# Mutational analysis of a minibinder against UPF0235 protein KA112_00265

The target was KA112_00265, a bacterial protein of the UPF0235 family.

Target sequence: MMLLIVHLTPKASANKIEGWTLNAEGQKVLRVRVTAVPENGKANEALIKLLSKTFHLAKSKIVLIRGETSRIKHFKVDADLTKIIQTTLKE

The starting design was a helical minibinder of 86 residues.

Starting sequence: MSESEKIEELIEEINFEFGQIMERLYKRYLLEKNKGLSEFARRLYRKFEAYYDAQNNEELGKEVIELWKEFKKLAKEEEEKEEKKQ

Structure prediction before any mutation:
């Protein structure tokens, strides 16, 4: 199980993984945009779908553990993200 | 556009720029040299989290903007000191 921290921007012009940045503790944060509105969990659903597709993981392996209603979200991911992080480093 | 919406847009710009600054500071080991700057970065980030957790509370948003002004100044000063050494 690995921790994935996401900064989600809802109501964006496209669904897109923008790349990695750092928080104040030096932890990597994945910046993601989705077109879905934030209401009624729609943005969260779109985010999980995009992460599932990008990382080739079943949605059940991507569990939101913090930030249900916040743009800053923490997920537990049942996968080794080290290789995925290396392949999704910003261009 | 409402005051709250203007604050929301500004905070997204600030958050993006904050991340870019943090990458530069970590790459150059400047946070290890300047614990006050590191503490300010943590205060600012915790305020981002509080703002988002409180459904974009306007007062918390104004607090983010105030902390950002000081953080940006301190970060710029530290980076300029490092450039002068080189």
């Amino acid at each position: 199980m690995m921790l994935l921290i996401v900064h989600l921007t809802p109501k964006a012009s496209a669904n897109k993984i923008e790349g990695w940045t750092l928080n104040a503790e030096g932890q990597k944060v994945l910046r993601v945009r989705v077109t879905a509105v934030p209401e009624n969990g729609k943005a969260n659903e779109a985010l999980i779908k995009l992460l599932s597709k990008t990382f080739h993981l079943a949605k059940s392996k991507i569990v939101l553990i913090r930030g249900e209603t916040s743009r800053i979200k923490h997920f537990k991911v049942d996968a080794d993200l080290t290789k995925i992080i290396q392949t999704t480093l910003k261009e | 556009m409402s005051e709250s919406e203007k604050i929301e847009e500004l905070i997204e710009e600030i958050n993006f720029e904050f991340g870019q600054i943090m990458e530069r500071l970590y790459k150059r080991y400047l946070l290890e040299k300047n614990k006050g700057l590191s503490e300010f970065a943590r205060r600012l980030y915790r305020k981002f989290e509080a703002y988002y957790d409180a459904q974009n509370n306007e007062e918390l948003g104004k607090e983010v903007i105030e902390l950002w002004k000081e953080f940006k100044k301190l970060a710029k000063e530290e980076e300029e000191k490092e450039e002068k050494k080189q």

The site on the target comprised strand residues H7, T9, T21, L22, N23, G26, V29, R31, R33, R66 and I72, together with loop residues A24, E25, T69, S70 and R71. It was rich in arginine, with nonpolar side chains interspersed, and the binder faced it with its first two helices. Each round applied mutations to the best design so far, the incumbent, and was judged against it. All structures and outcomes reported here came from computational prediction, and none from experiment.

## Round 1: Y26->V

Y26->V was predicted to be neutral, and the incumbent was kept. In helix 1, the tyrosine had rested against target L22 and G26 and hydrogen-bonded to the backbone of target A24 and G26. Valine retained only the L22 contact, while binder Y52 picked up one with target S70. The hydrogen bonds therefore appeared dispensable in this setting.

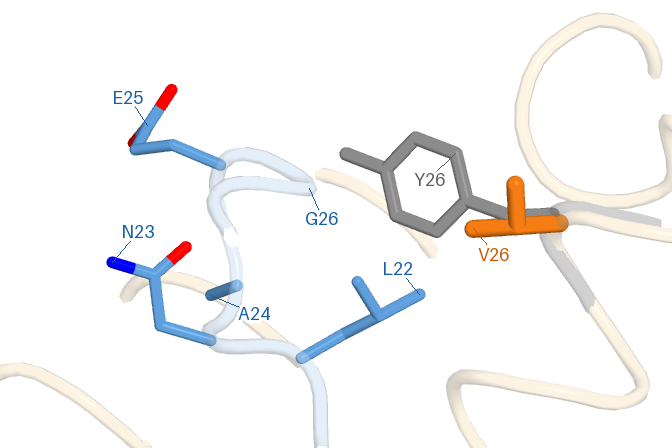
Y26->V beside target L22, N23, A24, E25 and G26, with the old side chain gray, the new one orange and target residues blue, as in all close-ups. These views use one predicted model apiece and draw its polar contacts as dashes; only those that persist from model to model count as bonds in the text.

## Round 2: F16->N and G19->A

Together, F16->N and G19->A were predicted to be strongly deleterious. Binder F16 had lain against target R31, and G19 had only grazed target T21 and L22; the variant could not be placed reliably on the target. Lost nonpolar surface at position 16 or crowding by the new methyl group at 19 could have been responsible.

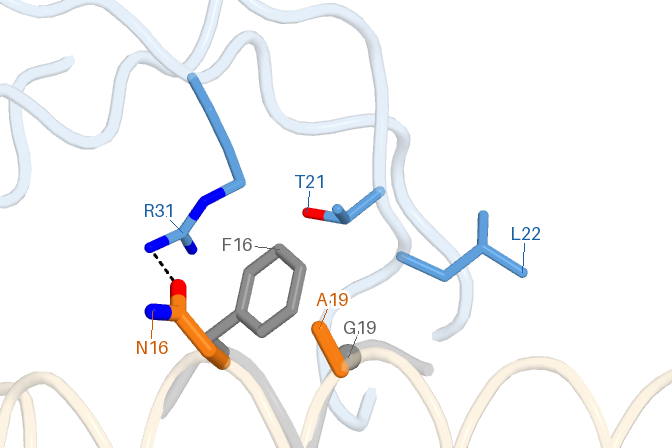
F16->N and G19->A with target T21, L22 and R31.

## Round 3: E12->D

The E12->D variant was predicted to bind much more weakly. Binder E12 had hydrogen-bonded to target H7 and both leaned on and formed a salt bridge with target R71. Aspartate, one methylene shorter, kept only the salt bridge, and binder Y26 lost contact with target L22. Charge alone seemed insufficient without the reach of glutamate.

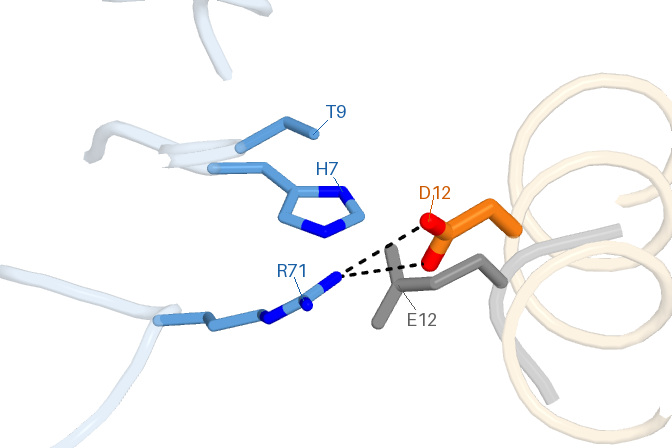
E12->D with target H7, T9 and R71.

## Round 4: E12->R

E12->R was also predicted to be strongly deleterious. The glutamate's interactions with target H7 and R71 gave way to a model with no dependable binding mode. Arginine restored length but reversed the charge, and was probably repelled by target R71.

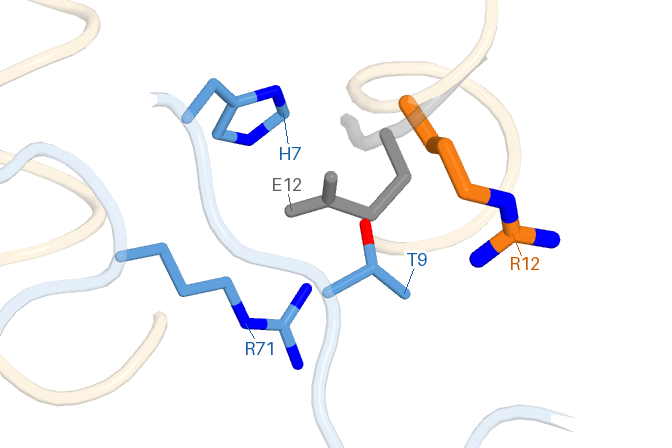
E12->R with target H7, T9 and R71.

## Round 5: N15->E and F18->Q

With N15->E and F18->Q, the binder was predicted to bind far worse. In helix 1, N15 had contacted target H7 and hydrogen-bonded to it and to R31, while F18 had covered target A24. The variant's placement was uncertain, and the effects of the added charge and the lost ring could not be separated.

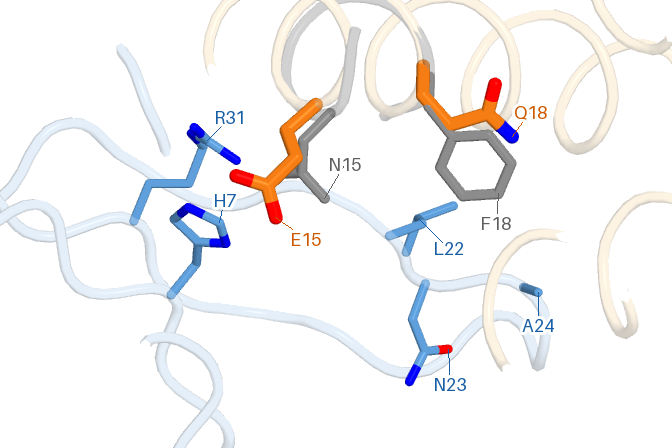
N15->E and F18->Q, laid onto the incumbent's pose, with target H7, L22, N23, A24 and R31.

## Round 6: E23->D

Shortening the side chain through E23->D was predicted to be deleterious. Binder E23 had lain against target L22, which aspartate scarcely reached. Because the charge was unchanged, the glutamate's value probably lay in the extra methylene it offered the leucine.

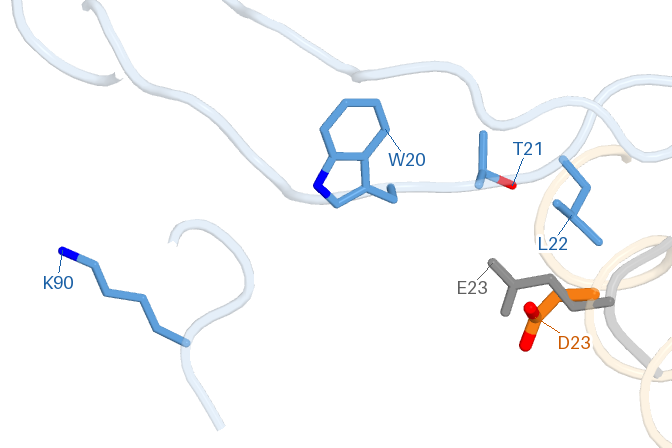
E23->D with target W20, T21, L22 and K90.

## Round 7: F18->M

The F18->M variant was predicted to bind far more weakly. The phenylalanine had sat against target A24, whereas methionine yielded no trustworthy complex. Since methionine is also hydrophobic, the flat, rigid shape of the ring may have mattered, which would also fit round 5.

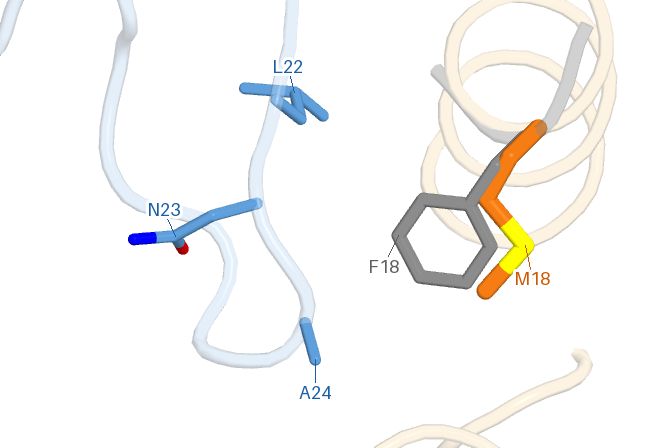
F18->M, laid onto the incumbent's pose, with target L22, N23 and A24.

## Round 8: E8->I and E49->D

The combination of E8->I and E49->D was predicted to be highly deleterious. Binder E8 in helix 1 had formed a salt bridge with target R71, and E49 in helix 2 another with target R66. With one carboxylate removed and the other drawn back, no reliable arrangement emerged. Either mutation could have contributed.

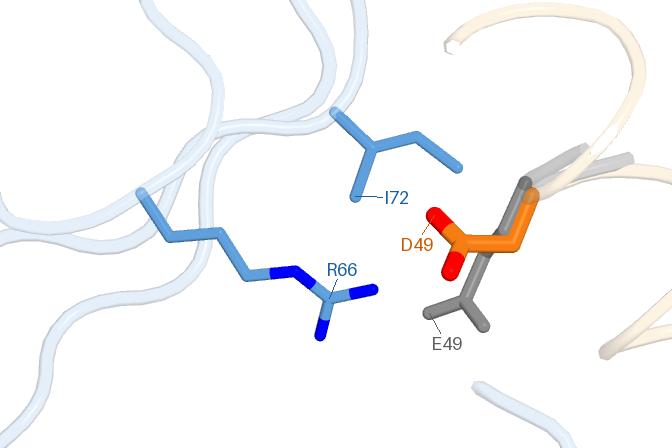
E49->D, laid onto the incumbent's pose, with target R66 and I72.

## Round 9: E8->Y

On its own, E8->Y gave a variant predicted to bind much worse. Tyrosine could not replace the salt bridge to target R71, and the binder's position again became uncertain. Along with round 8, this suggested that position 8 needed its negative charge.

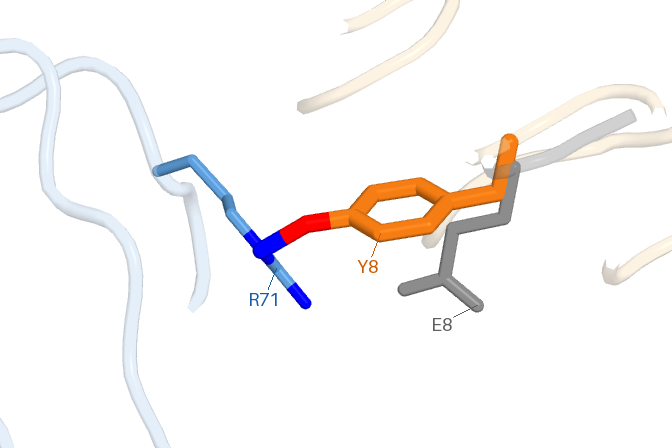
E8->Y with target R71.

## Round 10: M22->V

M22->V was predicted to be deleterious. The methionine had reached from helix 1 to target A24, but valine only brushed target L22, N23 and A24. Binder F18 also lost its contact with A24, and binder Y26 its hydrogen bonds to the target backbone. The short, branched side chain probably seated this loop less well.

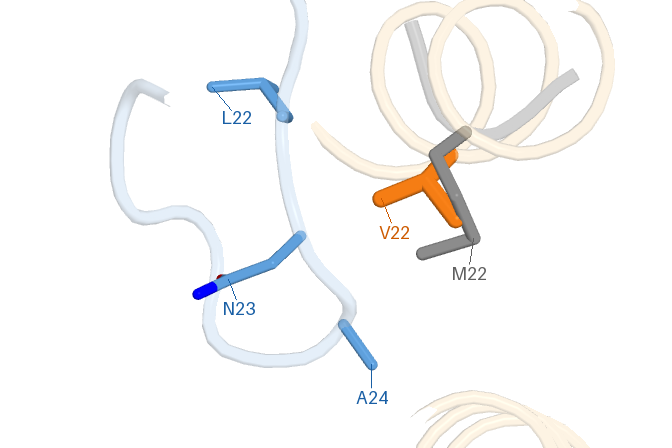
M22->V with target L22, N23 and A24.

## Round 11: N15->F

The N15->F variant was predicted to bind more tightly and became the incumbent. Giving up the asparagine's hydrogen bonds to target H7 and R31, the ring settled against target H7, T21, V29 and I72. Covering this partly nonpolar strand surface apparently outweighed the loss.

Binder E12 changed partners as well. It lost its hydrogen bond to target H7 and its close packing with R71, but gained contact and a hydrogen bond with target T9 and a salt bridge with R33. Binder Y26 no longer rested on target L22.

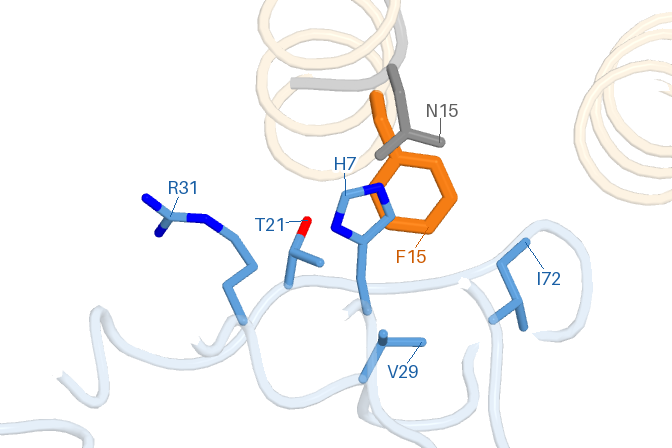
N15->F with target H7, T21, V29, R31 and I72.

## Round 12: N56->L

N56->L was predicted to be beneficial and was carried forward alongside F15. In the loop after helix 2, the asparagine had made only marginal contact with target R71. Leucine lay against that arginine, plausibly along its aliphatic stem, and binder Q55 gained a hydrogen bond to the backbone of target T69.

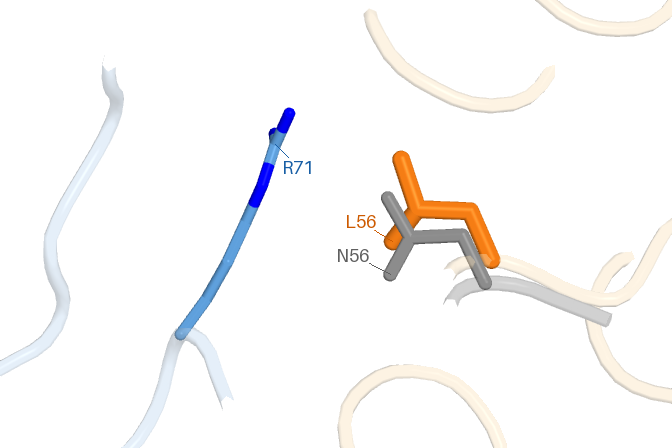
N56->L with target R71.

## Round 13: E49->D

Tested alone on the updated incumbent, E49->D was predicted to bind worse. The salt bridge to target R66 disappeared, leaving aspartate with a glancing contact to target I72, and binder Q55 lost its hydrogen bond to target T69. The shorter acid seemed unable to reach the arginine.

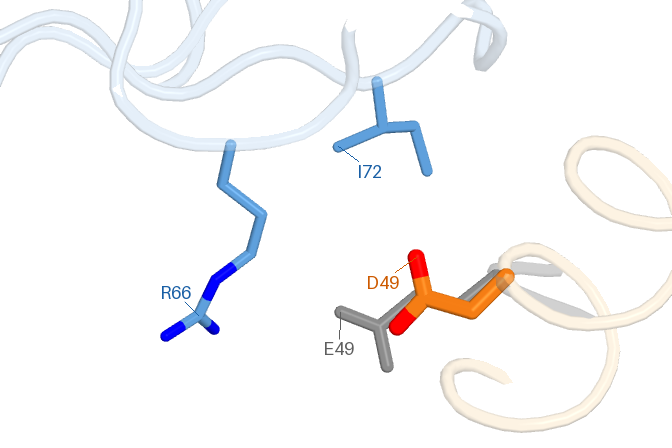
E49->D with target R66 and I72.

## Round 14: F15->L

F15->L was predicted to be strongly deleterious. Leucine kept the contact with target H7 but lost T21, V29 and I72, while binder E12 lost its hydrogen bond to target T9 and its salt bridge to R33. The advantage of F15 thus appeared to depend on the breadth of its ring as well as its hydrophobicity.

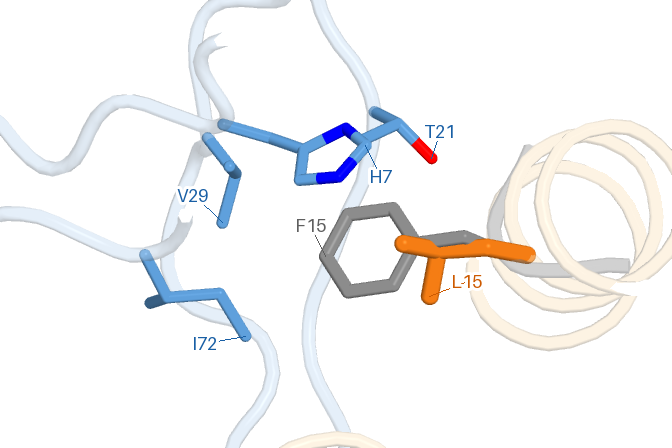
F15->L with target H7, T21, V29 and I72.

## Round 15: K85->A

K85->A was predicted to be neutral and was not adopted. Neither lysine nor alanine at this position in helix 3 made persistent contact with the target, consistent with the unchanged outcome.

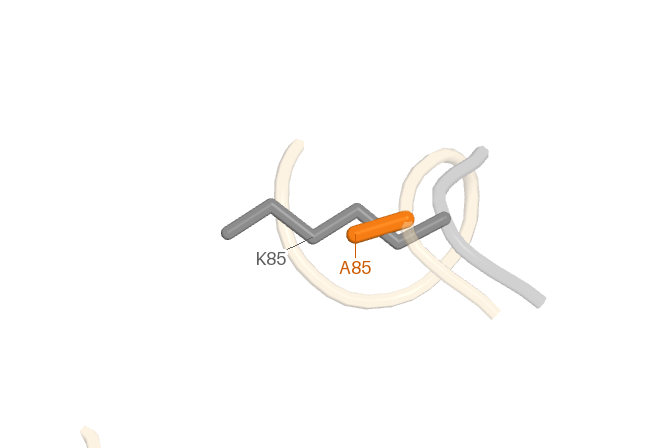
K85->A, with no target residue near enough to be drawn.

## Round 16: F16->V

The F16->V variant was predicted to bind about as well as the incumbent, which stayed in place. Valine lay against target R31 as phenylalanine had, so a ring seemed unnecessary here. This left the cause of round 2 open, since that variant had carried both a polar residue at 16 and G19->A, on an earlier background.

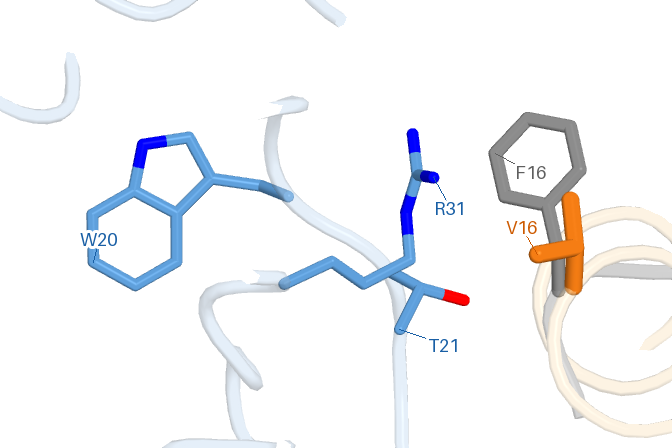
F16->V with target W20, T21 and R31.

## Round 17: F48->I and D53->E

Combining F48->I and D53->E gave a variant predicted to bind better, which replaced the incumbent. In helix 2, F48 had made no lasting target contact, and isoleucine only skimmed target I72. Position 53 exchanged a hydrogen bond to target S70 for a salt bridge with target R66. That bridge was a plausible source of the gain, although neither mutation was tested alone.

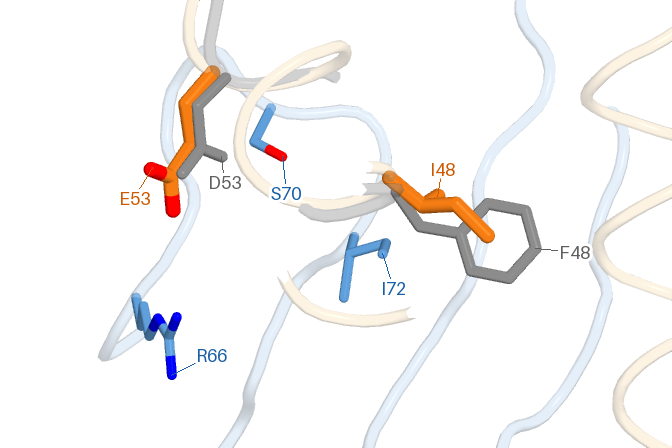
F48->I and D53->E with target R66, S70 and I72.

## The resulting design

The best design overall carried N15->F, F48->I, D53->E and N56->L. It was predicted to bind far better than the starting design, and its interface was modelled with confidence.

Final sequence: MSESEKIEELIEEIFFEFGQIMERLYKRYLLEKNKGLSEFARRLYRKIEAYYEAQLNEELGKEVIELWKEFKKLAKEEEEKEEKKQ

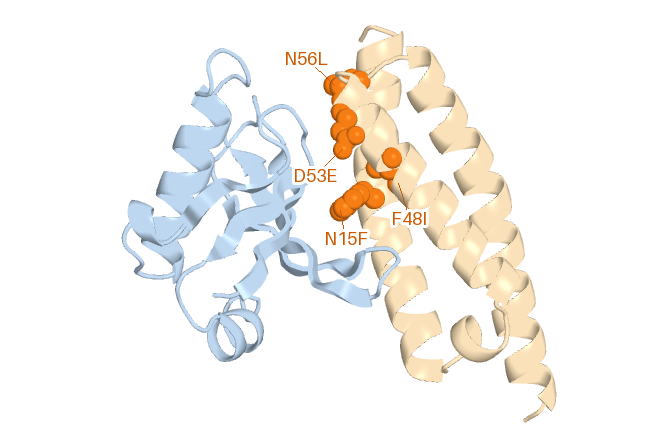
The final complex, with the target pale blue, the binder pale orange and side chains that differ from the start as orange spheres.

## What the target favored

The predictions favored a broad aromatic side chain at binder position 15, spanning target H7, T21, V29 and I72. Around target L22 to A24, they favored the binder's F18 ring and the long side chains of M22 and E23. Leucine at binder position 56 suited target R71 better than asparagine did.

They also favored glutamates at several positions. Binder E8 paired with target R71, while E49 and E53 both paired with target R66, although the benefit of E53 was seen only together with I48. Binder E12 ended against target H7 and T9, hydrogen-bonded to the latter.

Binder position 16 tolerated valine, as did position 26 in the starting design, and position 85 tolerated alanine. Binder R42, Y45, Y52 and Q55 contacted the target but were never varied, so their requirements remained unknown.

The changes to avoid, according to the predictions, were aspartate at binder positions 12, 23 or 49, positive charge at 12, loss of the acid at 8, loss of the ring at 15 or 18, and a short, branched side chain at 22.